# Substitutions in a minibinder against a bacterial aminoglycoside phosphotransferase domain-containing protein

Target sequence: MEENRILSILQENYDSDIIHIEFLRNSGGTTYIVNGKEQKYVLKIAGKAFLDTIRKSVDMMCYLAGYKFPVPTIIKTKSGLTILEISEEGQERLFILYEYIEGKEPNLCVCGESVGDIVGQLHKLLFAYNGELVKRDYSFFVERYINILRRKNYPQADVYAALGAKLWERVKDCPVGICHGDLHRGNLLETAEGRIYLLDFDTACLAPRMFDVMVMCDMTDYFALQNDDIQTTKAVYKSFLSGYTRNIALEEMELTAFNDWVAIRHFQLQATIVEMFGIDCIDNHFIDRQLNWLESWIKLSCLEL

Starting minibinder: MTLEEEKAELFKEIIGLPKEEALKKNREFLKEVKEGVIPDPDYDEDDLDIMEDFIESYPYHLGKVD

This is the structural model for those sequences.
Amino acid sequence: MEENRILSILQENYDSDIIHIEFLRNSGGTTYIVNGKEQKYVLKIAGKAFLDTIRKSVDMMCYLAGYKFPVPTIIKTKSGLTILEISEEGQERLFILYEYIEGKEPNLCVCGESVGDIVGQLHKLLFAYNGELVKRDYSFFVERYINILRRKNYPQADVYAALGAKLWERVKDCPVGICHGDLHRGNLLETAEGRIYLLDFDTACLAPRMFDVMVMCDMTDYFALQNDDIQTTKAVYKSFLSGYTRNIALEEMELTAFNDWVAIRHFQLQATIVEMFGIDCIDNHFIDRQLNWLESWIKLSCLEL
Amino acid sequence: MTLEEEKAELFKEIIGLPKEEALKKNREFLKEVKEGVIPDPDYDEDDLDIMEDFIESYPYHLGKVD
């Protein structure tokens, strides 16, 4: 869709005095910075295949904003819609207009406690959220990658499968709740006033809440294990927990599951890569290195499998 | 080569690069697909746009490069 047409659609459907748009990035659709007379916005344009995901994301963001939780406001159309559906020439596009948040990625080595507090508040508010969400469990976190390895006839697929099964047994009974689902520090913006906003709820799911906690605190390199990153992770996690536990009581099994979740994220990340780039993006040599990464993590983190 | 084979080769090329170099290569790849240099009659732009989102998250699963 041409930028002049996009601008026309925005001017016709929104009361925001929109003047200009500029491309920002691709993100399961296309994202634009939108310049109004007095303020900026973020526009996402996506295909209809994302309608269910976008409806769920927008519904959750509206719920959170209603409790004054720091998320970008969804800008409604003149007719009061949060999602504008445009059908032209047999192509259906979804437009979502967001408040622009001026800020930068926070430094978790400095503000780990504050981030922990915000994530704890998020999880607490989501106890009462009634939206339907995909459940993510063994099938999503572990089994996807094992199935890929078997399709490739990877010689040590059984070793990988045994490790994945043992890891899952240790975490399967962790309390489940509504998660952001991809809660890394890149989905945070810290404003000049020090307020921390959460972004991008497209990955929202039902899963063990410790997965969200682990992803936020995890500084490990999943392709080249570094000892310094492990120590940074420990420091961030300790600081994060001091804020998080103001809102969420952690069970003993959750407190001891962090390193298991780091190992499980390895499976989830590898499967996601293959789903994105195709099964031929990895070969046995690459997989051998990733198995070595996993075994090294298990050893360094003292997991008893 | 097919689009799927080209995507696989792109991953092998970018996984060892700093984020900004990987983004540049991914955007060059997307341009070639959109311009028909890498022909695929069934490509879905939205599926290809997700690849950039993965690269944007590099600091959060490759440690830090920025």

All structures and binding effects described here are computed rather than measured.

## Step 1: F11→I + H61→W

Once F11→I + H61→W is made, the predicted interaction with the target is severely undermined. In the parent sequence, F11 in helix 1 rests against target I273, F277, C281 and F286, while H61 in helix 3 touches target L269 and shares a backbone hydrogen bond with Y222. The variant has no reliable docked position, so neither substitution can be singled out.

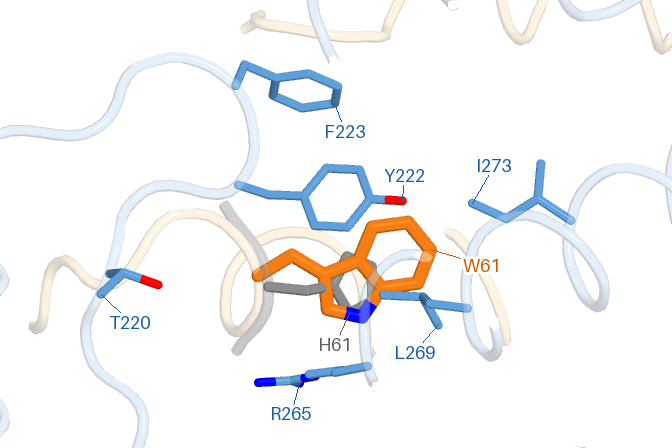
H61→W near target Y222, R265 and L269, with the old side chain gray, the new one orange and target residues blue. Only one of the repeated predictions is pictured each time, with dashes for its possible hydrogen bonds; the text counts only contacts that most of the models share.

## Step 2: A8→M + D49→H

For the A8→M + D49→H variant, the predicted strength of binding shrinks. M8 still meets target D280 and C281 but lacks alanine's backbone hydrogen bond to F277, perhaps because a longer side chain fits poorly. In helix 3, H49 gives up aspartate's contact with target N26 and only grazes G28 to T30.

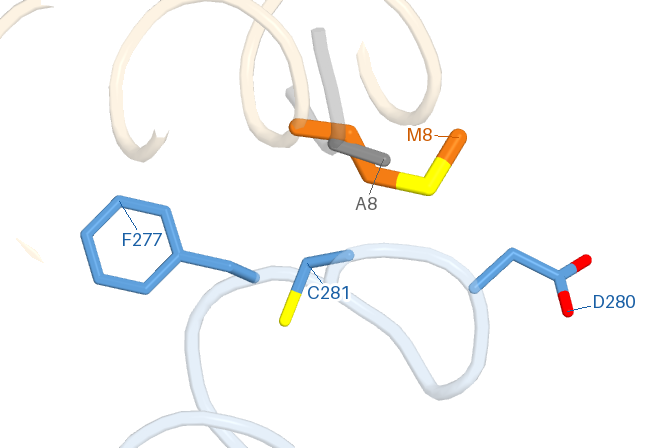
A8→M beside target F277, D280 and C281.

## Step 3: D49→I + I50→M + D53→G

Versus the parent sequence, the D49→I + I50→M + D53→G variant is predicted to be the stronger binder, and it becomes the new parent. I49 keeps target N26 and adds G29, while G53 trades contact with S27 for a backbone hydrogen bond to N26. M50 loses target F50 and only brushes M276. Removing two carboxylates may let helix 3 settle against the target's loop, though the credit cannot be divided.

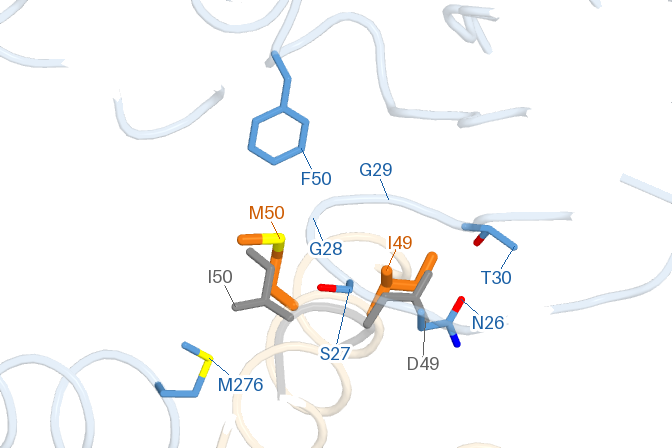
D49→I and I50→M with target N26 to T30, F50 and M276.

## Step 4: E56→Y + Y60→N + L62→Y

If E56→Y + Y60→N + L62→Y goes ahead, the parent sequence is expected to be roughly matched, so it stays. The binder shifts on the target. In helix 3, Y60 had hydrogen-bonded to target E105 and lain against H184 to G186; N60 instead bonds to R185 and the backbone of D218 and T220. Y56 retains target R25 and adds a backbone bond to H184, while Y62 loses leucine's hold on Y222 and F223. New polar contacts may offset the lost packing.

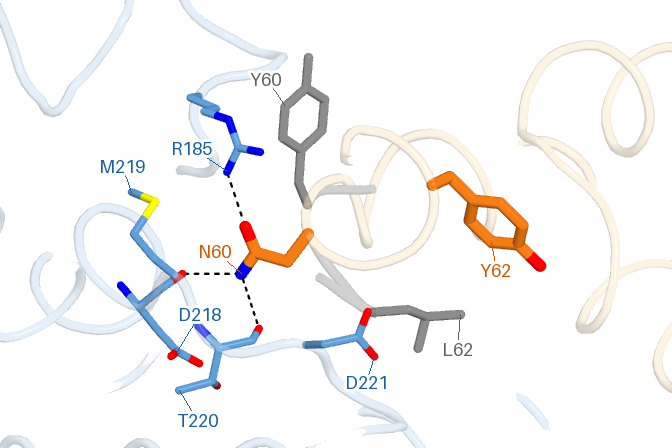
Y60→N and L62→Y near target R185 and D218 to D221, with the old binder laid onto the new pose.

## Step 5: G53→S + H61→E

With G53→S + H61→E, the modelled interaction is preserved at about the same level, and the parent is retained. S53 exchanges the backbone bond to target N26 for one to G28 and touches S27. E61 keeps target L269 and forms a salt bridge with R265, but nearby D182 carries the same charge and may cancel the benefit.

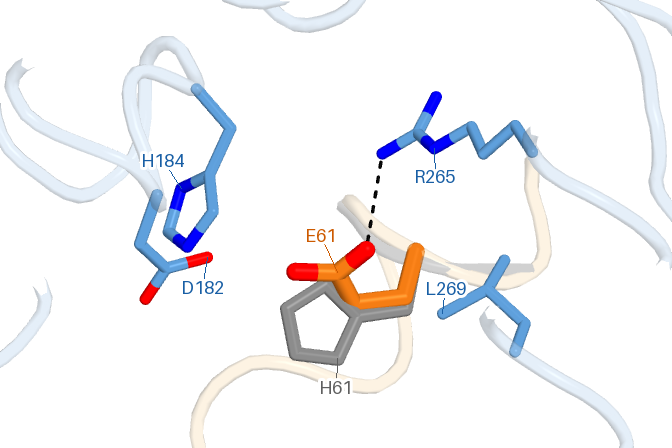
E61 from H61→E among target D182, H184, R265 and L269.

## Step 6: K12→I + D46→V

For K12→I + D46→V, predicted binding weakens sharply. In helix 1, lysine lay against target C281, which isoleucine hardly reaches. V46 in helix 3 meets target F50 just as aspartate did. Both new residues are β-branched and may strain their helices, but the contacts alone do not explain so large a drop.

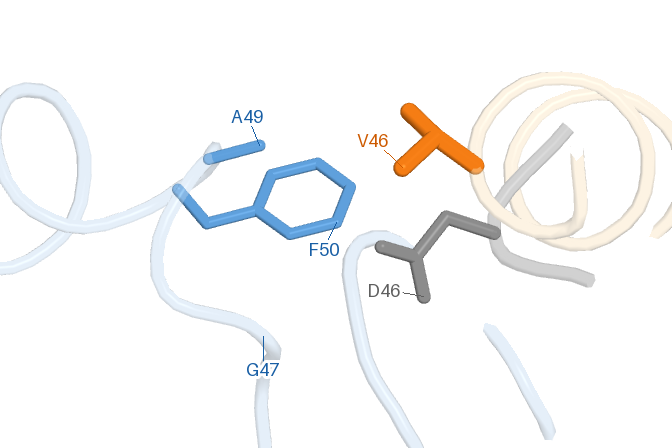
D46→V beside target G47, A49 and F50.

## Step 7: E56→K + Y60→L

Against the parent sequence, the E56→K + Y60→L variant is predicted to be a far weaker binder. K56 puts a positive charge beside target R25. L60 loses tyrosine's contacts with target E105, H184 to G186 and R265, and merely skims F223. Unlike asparagine in step 4, leucine has no side-chain hydrogen bonds to offer in exchange.

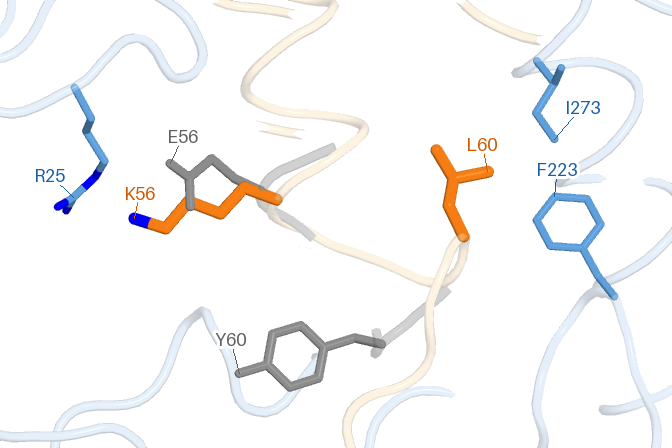
Y60→L and E56→K with target R25, F223 and I273, the old binder laid onto the new pose.

## Step 8: E45→Q + F54→Y

If E45→Q + F54→Y goes ahead, the parent sequence is expected to remain the better binder. Position 45 only grazes target R93 either way. F54 in helix 3 sits on target I273, M276 and F277, whereas Y54 contacts T272 and M276. Binder F11 and I14 also lose target F286 and F277, respectively, suggesting that the hydroxyl disturbs this hydrophobic cluster.

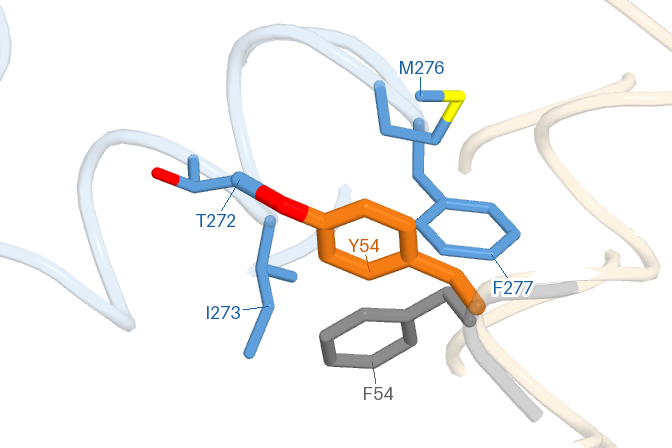
F54→Y against target T272, I273, M276 and F277.

## Step 9: I15→V + L30→E

Once I15→V + L30→E is made, the predicted interaction is strengthened, and both substitutions are carried forward. The local contacts do not show why: V15, in the loop after helix 1, still meets target F223, and position 30 in helix 2 still only brushes N26. The effect may be indirect, since binder K12 gains a hydrogen bond to the target's D280 backbone and L62 now packs against Y222.

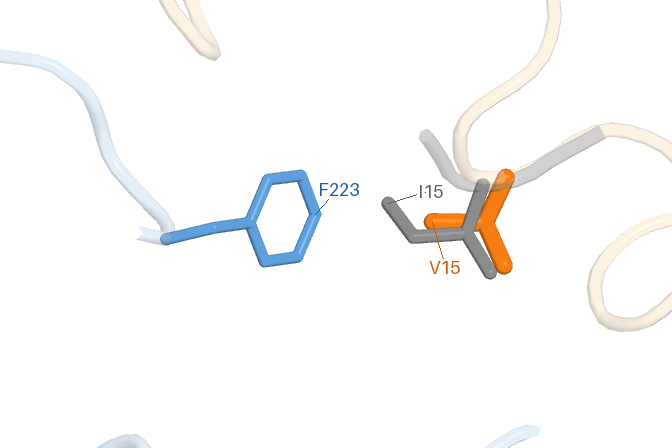
I15→V next to target F223.

## Step 10: L62→F + K64→R

For the L62→F + K64→R variant, computed binding strength falls. F62 keeps target F223 and reaches L269 and I273, but surrenders both the packing and the backbone bond with Y222. In the binder's tail, R64 retains the positive charge yet loses lysine's salt bridge to target D229.

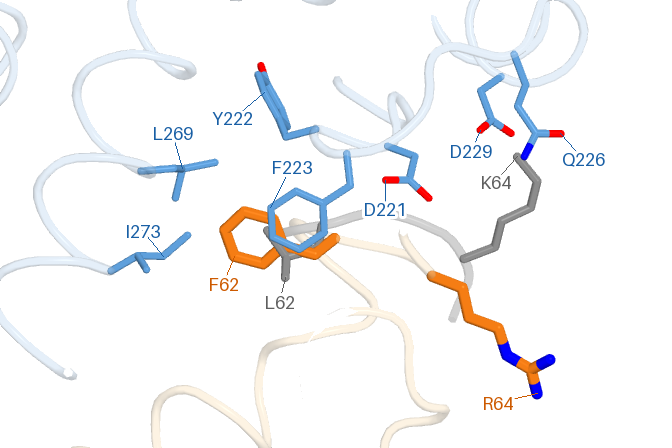
L62→F and K64→R near target Y222, F223, D229, L269 and I273.

## Step 11: A8→L + I14→V

Compared with the parent sequence, A8→L + I14→V is predicted to bind much more weakly. Like methionine earlier, L8 loses the backbone bond to target F277, and the shorter V14 no longer reaches that ring. Binder K12 also lets go of target D280 and C281, so helix 1 appears less well seated.

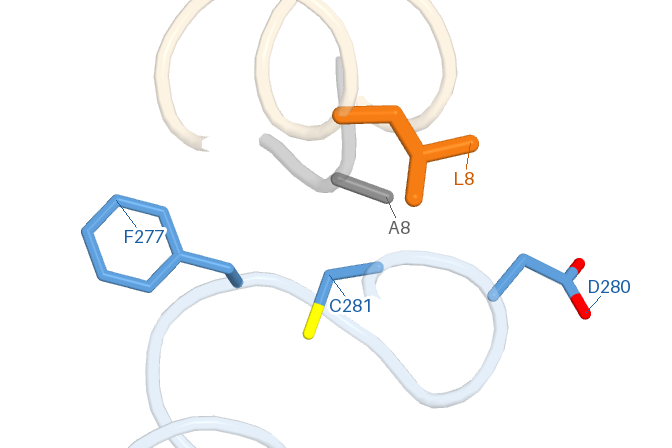
A8→L beside target F277, D280 and C281.

## Step 12: E20→K + G53→S

With E20→K + G53→S, the parent sequence is expected to be about equalled, and it is kept. Position 20 in helix 2 makes no lasting target contact with either charge. G53 only grazes target N26 and S27 in this parent; serine again touches S27 and bonds to the G28 backbone, without evident benefit.

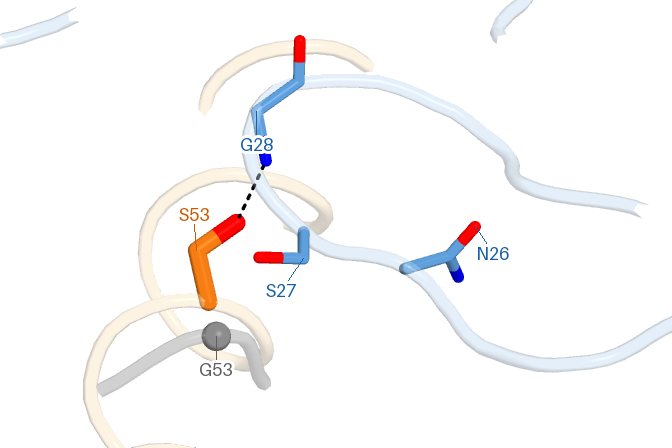
G53→S alongside target N26, S27 and G28.

## Step 13: K7→R + D46→I + K64→A

Once K7→R + D46→I + K64→A is made, the modelled interaction is badly undermined. R7 in helix 1 and I46 keep their predecessors' target partners, F277 and F50, but A64 cannot pair with D229. This is another steep fall involving a β-branched hydrophobic residue at position 46, though its share is unknown.

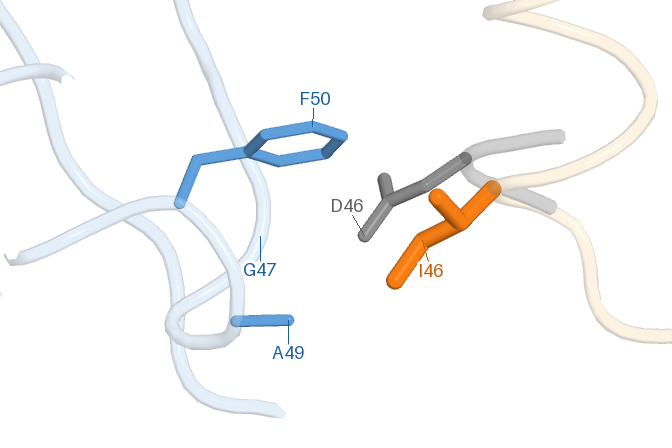
D46→I beside target G47, A49 and F50.

## Step 14: A8→S + E52→R + K64→M

For A8→S + E52→R + K64→M, predicted binding strength declines. The small S8 preserves the backbone bond to target F277 and adds side-chain bonds to the backbone of F277 and C281. However, R52 in helix 3 loses glutamate's hydrogen bond to target N26, and M64 loses the D229 salt bridge, which plausibly outweighs those additions.

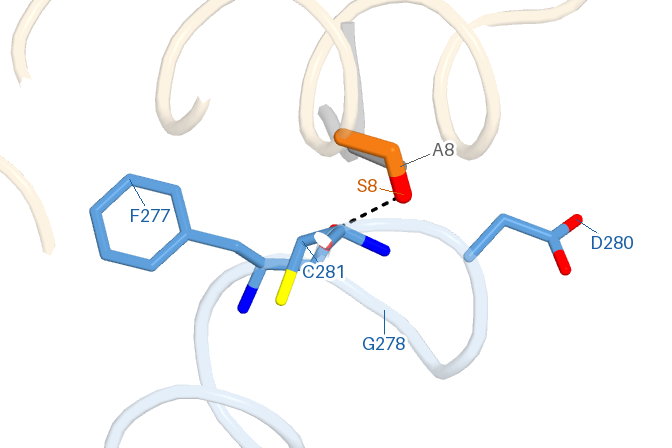
A8→S with target F277, G278, D280 and C281.

## The final design

The best design overall comes from step 9 and carries I15→V + L30→E + D49→I + I50→M + D53→G. It is predicted to bind far better than the start, with a confidently modelled interface.

Final sequence: MTLEEEKAELFKEIVGLPKEEALKKNREFEKEVKEGVIPDPDYDEDDLIMMEGFIESYPYHLGKVD

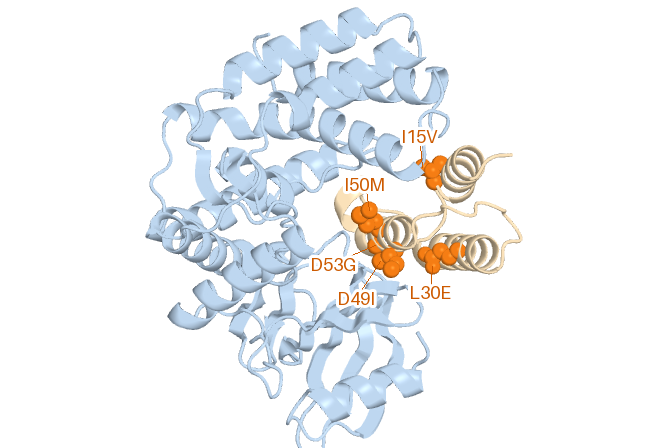
The whole final complex, with the target pale blue, the binder pale orange and side chains that differ from the start as orange spheres.

## What the target wants

The predictions favor hydrophobic cover for the target's I273, M276 and F277, supplied by binder F11, I14, M51 and F54, with a small residue at position 8. Binder V15 and L62 cover target F223, and L62 also holds Y222. Beside the target's N26 and its loop, they favor isoleucine at 49 and glycine or serine at 53. Polar anchors come from binder E52 to target N26, Y60 to E105, K12 to the D280 backbone and K64 to D229.

The predictions argue against bulk at binder position 8, β-branched residues at 46, a hydroxyl at 54, positive charge at 56, leucine at 60 and replacing K64. Because substitutions always came in combination, each of these preferences remains an inference.